# Reading a binder interface on 8-oxo-dGTP diphosphatase, one change at a time

The target is 8-oxo-dGTP diphosphatase from Actinomycetota, possibly a single domain of it.

Target sequence: MSLPDVNDLTRQDIADGIQQQVVGAVIDHNGQILLLQRPRNDFRGGTWELPSGKTEPGEDLTTALHREVLEETGLTIKAITGYLGAFDYTSGSGKRTRQHAWSVTVTHDNEVRLSEHDAHTWAIPTDTLPVSVATVITQHTHRTNT

Starting binder, a 78-residue minibinder: MSAREKIERLAEQYLSGEGAGSDKARNRVVNEINDEIQLLEPGERAEAREMFKRLAAQARDADDRFILKNNAFTVSIL

In silico complex, binder last:
């Protein structure tokens, strides 16, 4: 199954009135996924999430995905293995936001270096994980089982 | 007061809605909970996790459930 063209995703986002794009990664290492703990001083500080971040002006989604994973975790993406879909929300600044998610593998396994988050953990994906992107993690699990 | 006892008091404060009209006040309580989680003795962890799970199941507000589920998860990975 092929990955969608990121230019098509961006065109659809513009057509849907999306004001801000976010990229997120399900980093799978030996069946565990990487979760990061939000900084205590941020909105929902102390909660756990996927590595993610906003695109920069003029940046396509693929470039943003590679950059955000490297910046937030110190890990380098080896392969983008699947597209897991998107979900919408209103950001803290009031922007209609769409977060796209991909499954990825990385080259320097187990050596996480955080830049902004308070902690990290490698977790077995289950439907009980307390993350706002539980649907995306469920779709990752389905892809790896099919 | 033990970390477990402090956590119980803080979780009750959070669910009672004290400071409910202020994101800053509610975030402060959550930060205190997370600080006390890091101080849990190994023998206190299972009880604390189950308390967070029970309180999450009782919570009527989706954001409160999300926060409490995250607290239980944080305990589980200590």
């Amino acid at each position: 199954m092929s990955l969608p063209d990121v230019n098509d995703l961006t065109r659809q986002d513009i057509a849907d009135g999306i004001q801000q794009q976010v990229v997120g990664a399900v980093i799978d290492h030996n069946g565990q996924i990487l979760l990061l703990q939000r900084p205590r001083n941020d909105f929902r500080g102390g909660t756990w999430e996927l590595p993610s971040g906003k695109t920069e002006p003029g940046e396509d989604l693929t470039t943003a995905l590679h950059r955000e994973v490297l910046e937030e975790t110190g890990l380098t993406i080896k392969a983008i293995t699947g597209y897991l879909g998107a979900f919408d929300y209103t950001s803290g600044s009031g922007k209609r936001t769409r977060q796209h998610a991909w499954s990825v593998t990385v080259t320097h396994d187990n050596e996480v270096r955080l830049s902004e988050h308070d902690a990290h953990t490698w977790a077995i994906p289950t439907d009980t994980l307390p993350v706002s992107v539980a649907t995306v993690i469920t779709q990752h699990t389905h892809r790896t089982n099919t | 007061m033990s970390a477990r006892e402090k956590i119980e008091r803080l979780a009750e404060q959070y669910l009672s809605g004290e400071g409910a009209g202020s994101d800053k006040a509610r975030n402060r309580v959550v930060n205190e909970i997370n600080d006390e989680i890091q101080l849990l003795e190994p023998g206190e962890r299972a009880e604390a996790r189950e308390m967070f799970k029970r309180l999450a199941a009782q919570a009527r507000d989706a954001d409160d459930r999300f926060i409490l589920k995250n607290n239980a998860f944080t305990v589980s990975i200590l």

Every structure and every outcome below is computed from predicted complexes, judged at the binding interface; nothing here was measured in a lab.

## N70F, F73V and I77V

All three changes fall on the binder's helix 4. In the start, which is the first running best, N70 touches the target's T47 and P130 and hydrogen-bonds to the backbone of its W48. F73 reaches the target's L35, W48, T121, A123 and L129, while I77 rests on W48 and T121. Does the N70F, F73V, I77V variant still hold onto the target as well as before?

No, it is predicted to hold on far less well, so the start remains the running best. The modelled complex is too uncertain to read new contacts from. A likely factor is lost bulk, since valine is smaller than both phenylalanine and isoleucine.

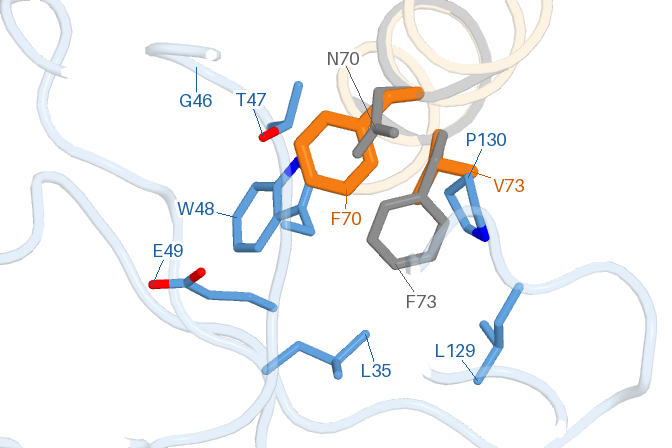
N70F and F73V laid onto the earlier design's pose, with the old side chains gray, the new ones orange and target residues including T47, W48, L129 and P130 blue. Each close-up shows one of several predicted models, with close polar atoms joined by dashes; the text goes by what most predictions agree on, which may be fewer bonds.

## V30I, N70R and F73Y

V30, on helix 2, makes only marginal contact with the target's G45. N70 and F73 have the roles just described: one hydrogen-bonds beside W48, the other fills a largely greasy pocket. Compare the V30I, N70R, F73Y variant with the running best: which is predicted to bind the target more tightly?

The running best does, by a large margin, and it stays in place. Again the model gives no dependable placement for the new side chains. Arginine brings a positive charge and much more length to position 70, which may be hard to accommodate, but the three changes can't be separated.

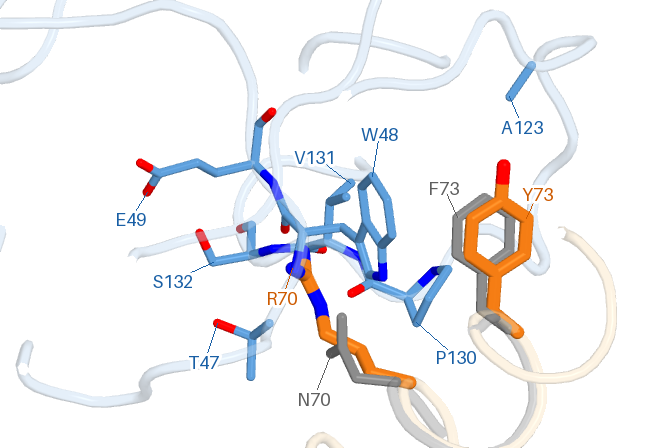
N70R and F73Y laid onto the earlier design's pose, near the target's T47, W48, A123 and P130.

## D35M, D63N and N70H

Two acids change here. D35 on helix 2 forms a salt bridge with the target's R40, and D63 on helix 4 forms one with its R44. N70 is the third position. I only have budget for variants predicted to improve binding. Does D35M, D63N, N70H qualify?

It doesn't; predicted binding goes down sharply, and the start is kept. M35 has no lasting contact with the target. N63 still hydrogen-bonds to R44, but without a charge. H70 keeps N70's contacts and also touches the side of W48. The likeliest cost is the loss of two negative charges facing two arginines.

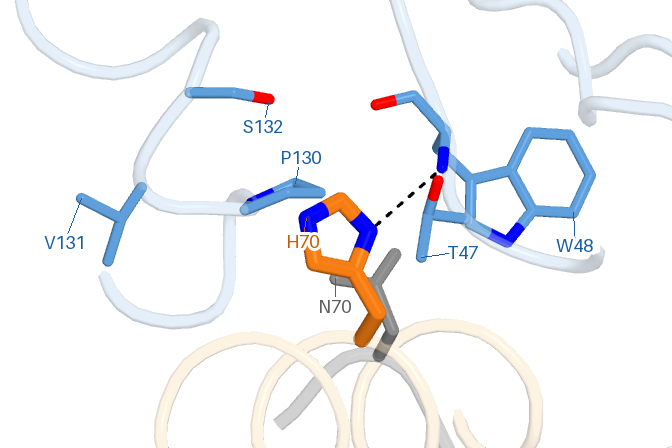
N70H beside the target's T47, W48, P130 and S132.

## N31F, F66Y and K69W

N31 on helix 2 touches the target's R40 and hydrogen-bonds to its backbone. F66 on helix 4 lies against R44, T47, P130 and S132. K69, also on helix 4, has no stable contact. Does the N31F, F66Y, K69W variant still hold onto the target as well as before?

No, the prediction is that it holds on far less well, and the running best is unchanged. F31 still touches R40 but loses the hydrogen bond, which a phenylalanine side chain cannot make. Y66 keeps only R44, and W69 just grazes T128. The binder's K53 gains a salt bridge with the target's D127, evidently not enough to compensate.

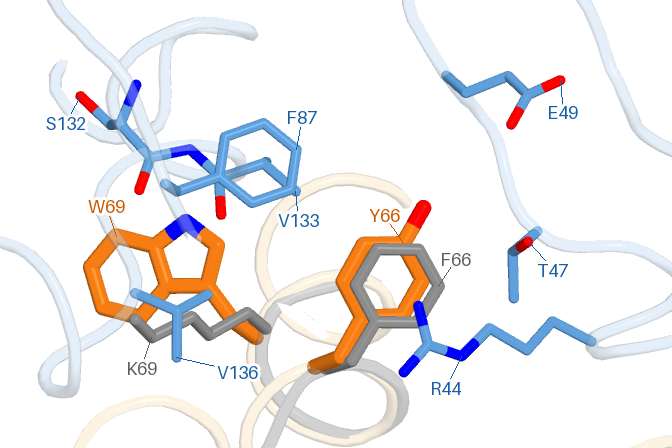
F66Y and K69W, with the old binder laid onto the new pose, near the target's R44, T47 and S132.

## F66Y, F73M and I77L

This candidate alters three nonpolar side chains on helix 4: F66 against the target's R44, T47, P130 and S132; F73 in the pocket around L35, W48, T121, A123 and L129; and I77 on W48 and T121. Compare it with the running best: which is expected to bind the target more tightly?

The running best, by a wide margin, so it carries on. Y66 again keeps only R44. M73 loses T121 and A123 while picking up P130, and L77 matches I77's contacts. The binder's R49 newly touches T128. Methionine lacks the aromatic ring that F73 offers the pocket, which may be part of the loss.

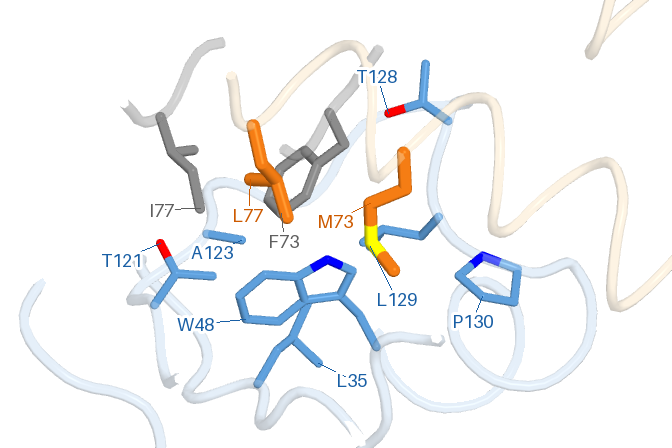
F73M and I77L around the target's L35, W48, T121, A123 and L129.

## D63E, K69E and F73L

All three are on helix 4. D63 pairs with the target's R44, K69 has no settled contact, and F73 fills the pocket by W48. I only have budget for variants predicted to improve binding. Does D63E, K69E, F73L qualify?

It doesn't; predicted binding goes down, though less drastically than in the candidates so far. The start stays. E63 keeps the salt bridge and also lies against R44. E69 makes slight contact with P130 and V131, and N70 now touches W48. L73 loses L35, T121 and A123 but gains P130. Leucine's smaller size is a plausible reason for the decline.

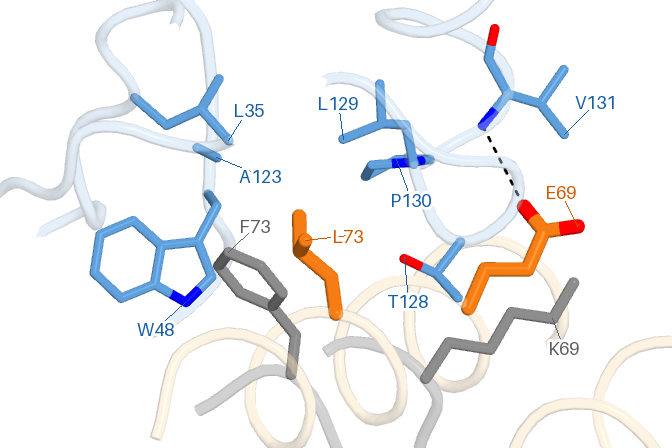
F73L and K69E near the target's L35, W48, A123, P130 and V131.

## N31Y, K69A and F73L

N31 holds the target's R40 by contact and a backbone hydrogen bond, K69 is idle, and F73 sits in the pocket. Does the N31Y, K69A, F73L variant still hold onto the target as well as before?

No, it is predicted to hold on far less well, and the running best stands. Y31 touches R40 and G45 but loses the hydrogen bond. A69 reaches P130. L73 keeps only W48 and L129. Elsewhere, the binder's N27 and N34 hydrogen-bond to the backbones of R44 and G45, and K53 touches T128. These gains don't rescue the candidate, perhaps because the smaller leucine leaves the pocket underfilled.

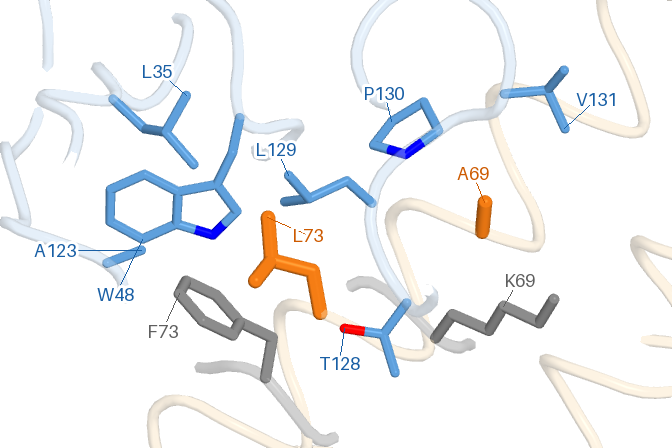
F73L and K69A near the target's L35, W48, A123, L129 and P130.

## N31H, K69P and F73Y

The same three positions take different residues: N31 by the target's R40, K69 with no stable contact, and F73 in the pocket. Compare the N31H, K69P, F73Y variant with the running best: which does the model expect to bind more tightly?

The running best, and by a lot; it is retained. H31 preserves the hydrogen bond to R40's backbone and adds contact with N41. P69 touches nothing steadily. Y73 keeps L35, W48 and T121 but loses A123 and L129. The binder's N34 gains a hydrogen bond to G45's backbone. One suspect is proline, which tends to disrupt a helix.

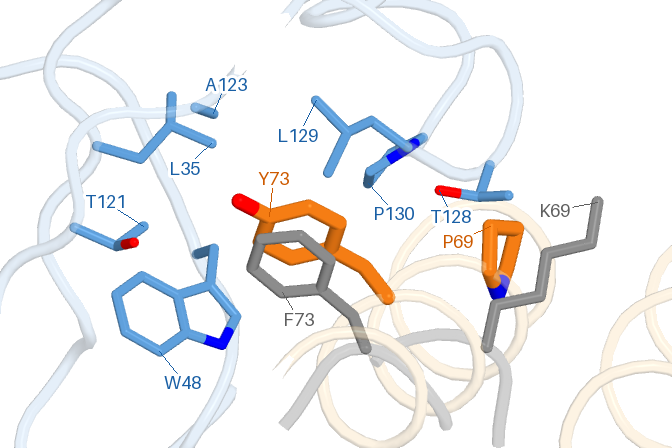
F73Y and K69P near the target's L35, W48, T121, A123 and L129.

## D63S, N70Q and I77L

D63 forms the salt bridge with the target's R44, N70 hydrogen-bonds to W48's backbone while touching T47 and P130, and I77 covers W48 and T121. I only have budget for variants predicted to improve binding. Does D63S, N70Q, I77L qualify?

It doesn't; predicted binding goes down, by a plain rather than a large step. The start remains. Q70 and L77 reproduce the contacts of the residues they replace. S63 still hydrogen-bonds to R44 but carries no charge, so the lost salt bridge is the most visible candidate for the cause.

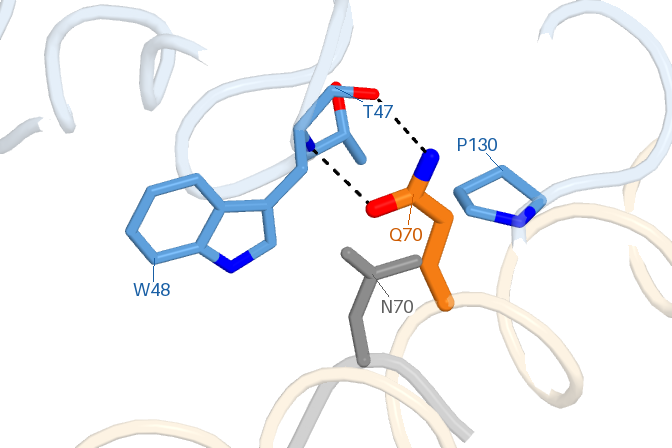
N70Q beside the target's T47, W48 and P130.

## I67P, N70D and F73L

I67, on helix 4, makes only slight contact with the target's T47. N70 and F73 have their usual roles by W48 and in the pocket. Does the I67P, N70D, F73L variant still hold onto the target as well as before?

No, the computed result is far weaker, and the running best doesn't change. The binder's placement is too uncertain to say what the new residues touch. Proline within helix 4 could disturb the helix that carries most of the contacts, though the other two changes may contribute.

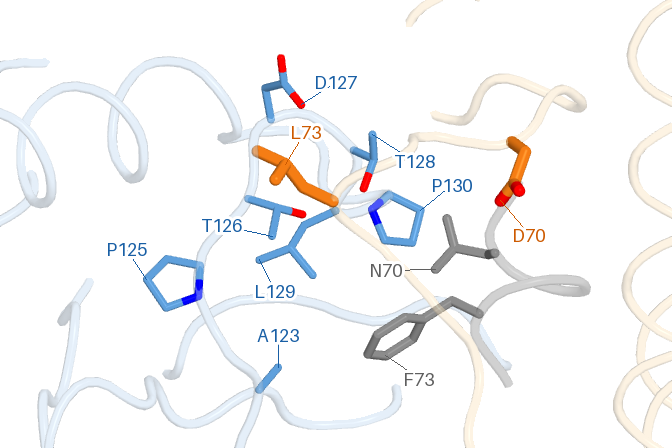
F73L and N70D laid onto the earlier design's pose, near the target's A123, T128, L129 and P130.

## N31V, N70Q and I77E

N31 grips the target's R40, N70 hydrogen-bonds to W48's backbone, and I77 lies on W48 and T121. Compare the N31V, N70Q, I77E variant with the running best: which is predicted to bind the target more tightly?

The running best, by a large margin, so it is kept. V31 only brushes R40 and G45, without the hydrogen bond. Q70 keeps N70's contacts and adds W48's side. E77 still touches W48 and T121 and hydrogen-bonds to T121. The binder's N27 touches F43 and hydrogen-bonds to R44's backbone, N34 does the same to G45's, and F66 loses T47. A charge at position 77, beside a tryptophan, may be costly despite the added bonds.

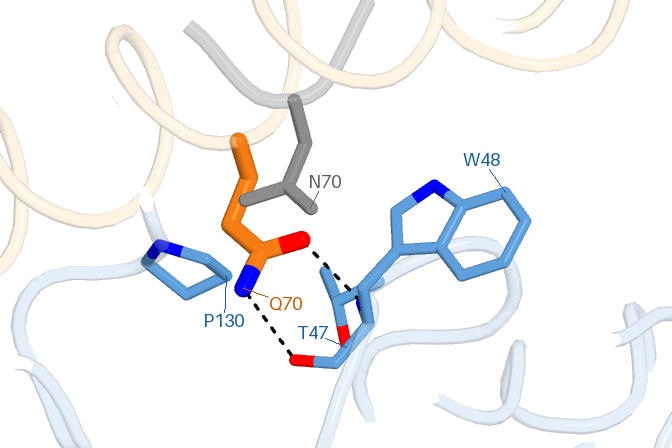
N70Q beside the target's T47, W48 and P130.

## N34L, F73Y and I77M

N34 on helix 2 makes slight contact with the target's G45 and G46. F73 fills the pocket and I77 covers W48 and T121. I only have budget for variants predicted to improve binding. Does N34L, F73Y, I77M qualify?

It doesn't; predicted binding goes down a great deal, and the start is retained. L34 finds no stable contact. Y73 loses T121 and A123 but gains T128 and P130, and M77 matches I77. New hydrogen bonds appear from N31's backbone to R40, from N70 to S132, and from T74 to G46's backbone. Contacts alone don't explain so large a drop; tyrosine's polar hydroxyl in a mostly greasy pocket is one possibility.

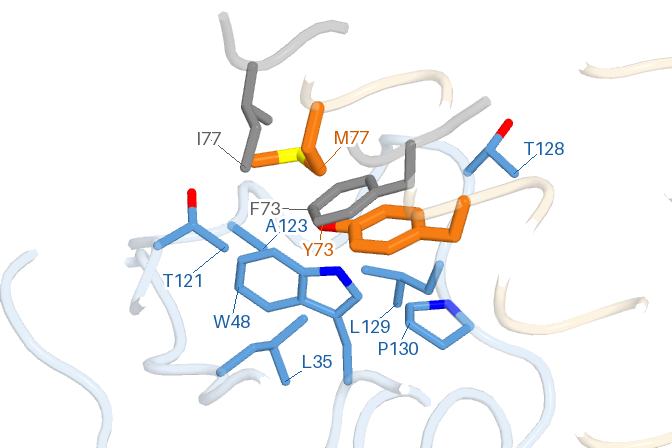
F73Y and I77M near the target's L35, W48, T121, A123 and P130.

## D63E, F66W and T74V

All three are on helix 4. D63 pairs with the target's R44, F66 spans R44, T47, P130 and S132, and T74 hydrogen-bonds to W48. Does the D63E, F66W, T74V variant still hold onto the target as well as before?

No, it is predicted to hold on far less well, and the running best stays. E63 keeps the salt bridge. W66 retains R44 and S132 but loses T47 and P130. V74 only skims G46 and W48, and I77 loses T121. Valine's side chain cannot replace threonine's hydrogen bond, a likely contributor.

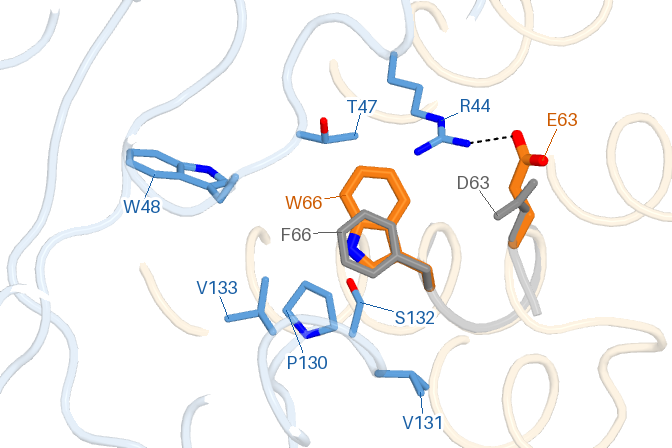
F66W and D63E, with the old binder laid onto the new pose, near the target's R44, T47, P130 and S132.

## N34L, F66E and N70Q

N34 has slight contact with the target's G45 and G46, F66 lies across R44, T47, P130 and S132, and N70 hydrogen-bonds to W48's backbone. Compare the N34L, F66E, N70Q variant with the running best: which is predicted to bind the target more tightly?

The variant does, by a clear step. All three changes carry forward, making it the new running best. L34 now touches R40 and G46. E66 gives up R44, T47 and P130 for contact with V131 and S132, hydrogen-bonding to S132 and to both backbones. Q70 keeps its bond and adds W48's side. The binder's K53 gains a salt bridge with D127 and, like R49, touches T128; N31 loses its contact with R40's side. Glutamate can hydrogen-bond where phenylalanine could not, a plausible help, but no candidate isolates it.

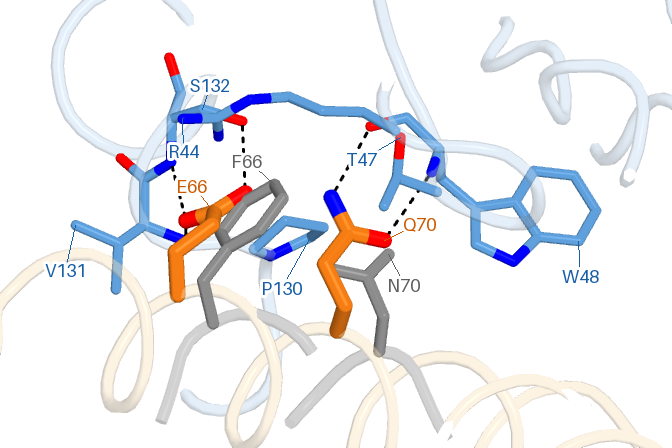
F66E and N70Q near the target's R44, T47, W48, V131 and S132.

## E12Q, Q38K and Q70N

Now the background has L34, E66 and Q70. E12 on helix 1 and Q38 on helix 2 have no stable contact with the target; Q70 touches T47, W48 and P130 and hydrogen-bonds to W48's backbone. I only have budget for variants predicted to improve binding. Does E12Q, Q38K, Q70N qualify?

It doesn't; predicted binding goes down sharply, so the running best keeps Q70. Q12 and K38 remain out of contact, and N70 makes the same contacts as Q70. The visible losses are elsewhere: L34 leaves R40, R49 leaves T128, and K53 loses its salt bridge with D127. The binder's D23 touches F43, and N27 touches G45 and hydrogen-bonds to R40's backbone. Nothing at the changed positions explains this shift.

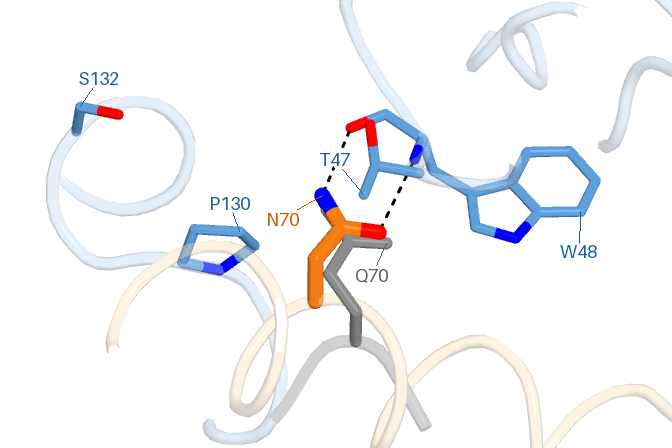
Q70N beside the target's T47, W48, P130 and S132.

## D35Q, Q70M and F73I

D35 holds the target's R40 by a salt bridge and Q70 hydrogen-bonds to W48's backbone. In this background F73 touches L35, W48, T121, A123, T128, L129 and P130. Does the D35Q, Q70M, F73I variant still hold onto the target as well as before?

No, it is predicted to hold on far less well, and the running best is unchanged. No trustworthy new contacts can be read from the model. Glutamine removes the charge that faced R40, and methionine's side chain cannot supply Q70's hydrogen bond; either loss could matter.

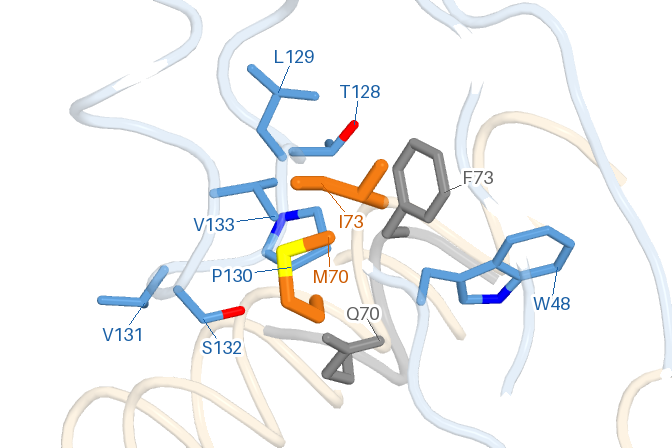
F73I and Q70M laid onto the earlier design's pose, near the target's W48, L129, P130 and S132.

## N27Q, D64N and K69S

N27 on helix 2 and D64 on helix 4 have no stable contact. K69, in this background, hydrogen-bonds to the backbone of the target's D127 and touches T128 and V131. Compare the N27Q, D64N, K69S variant with the running best: which is expected to bind the target more tightly?

The variant, by a clear step, and its three changes join L34, E66 and Q70. Q27 hydrogen-bonds to G45's backbone. N64 stays out of contact. S69 trades D127 and T128 for P130, keeps V131 and hydrogen-bonds to its backbone. E66 gives up V131 but holds S132, and F73 loses T128. Small, polar serine seems to suit this edge, and the longer glutamine may help at 27, but the credit can't be divided.

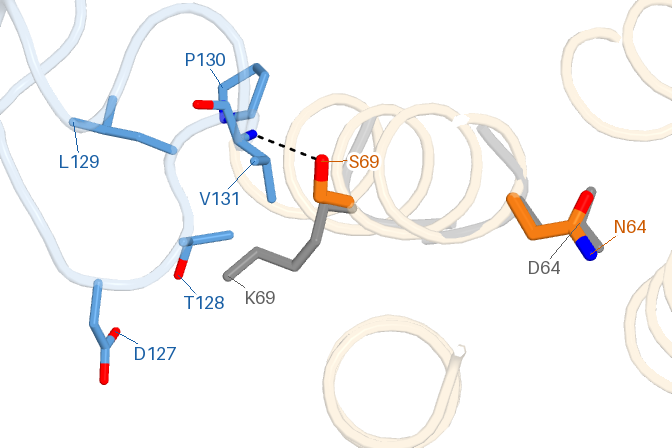
K69S and D64N near the target's D127, T128, P130 and V131.

## The overall best

The last candidate is the best design overall, predicted to bind far better than the start.

Final sequence: MSAREKIERLAEQYLSGEGAGSDKARQRVVNEILDEIQLLEPGERAEAREMFKRLAAQARDADNREILSQNAFTVSIL

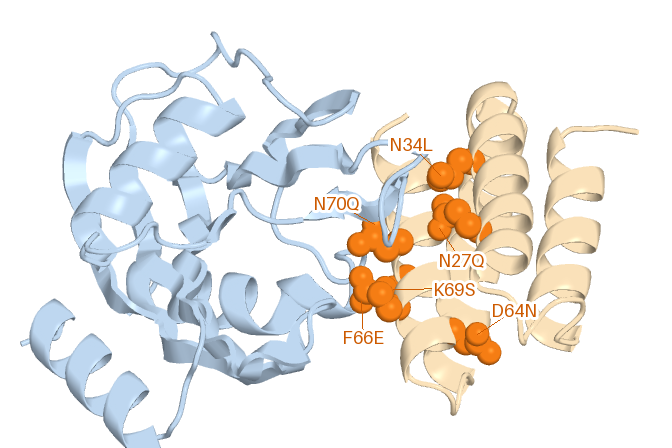
The whole final complex, with the target pale blue, the binder pale orange and the side chains that differ from the start shown as orange spheres.

## What this target wants from a binder

The predictions favor an aromatic, nonpolar side chain at binder position 73, in the pocket formed by the target's L35, W48, T121, A123 and L129. Valine, isoleucine, leucine, methionine and tyrosine all appear there only in losing candidates, always with other changes, so phenylalanine is the safest choice. Isoleucine at 77 is also worth keeping; leucine and methionine copy its contacts, but no candidate carrying a replacement improves.

Acids suit positions 35 and 63, facing the target's R40 and R44. Avoid neutral replacements. Glutamate at 63 keeps the salt bridge, but its own effect is unresolved.

Position 70 favors a side chain that can hydrogen-bond to W48's backbone while touching T47 and P130. Glutamine is in the best design, yet it also appears in losing candidates and asparagine makes similar contacts, so its advantage is unproven. Keep threonine at 74 for its hydrogen bond to W48.

Along the edge, glutamate at 66 meets S132 and serine at 69 meets P130 and V131; tyrosine or tryptophan at 66 fares poorly in the company tested. On helix 2, glutamine at 27 reaches G45, and leucine at 34 can touch R40 and G46, though it fails to do so in one losing candidate. Lysine at 53 can pair with D127. Finally, avoid proline in helix 4: both candidates that place it there are predicted to be far worse, though never with proline as the only change.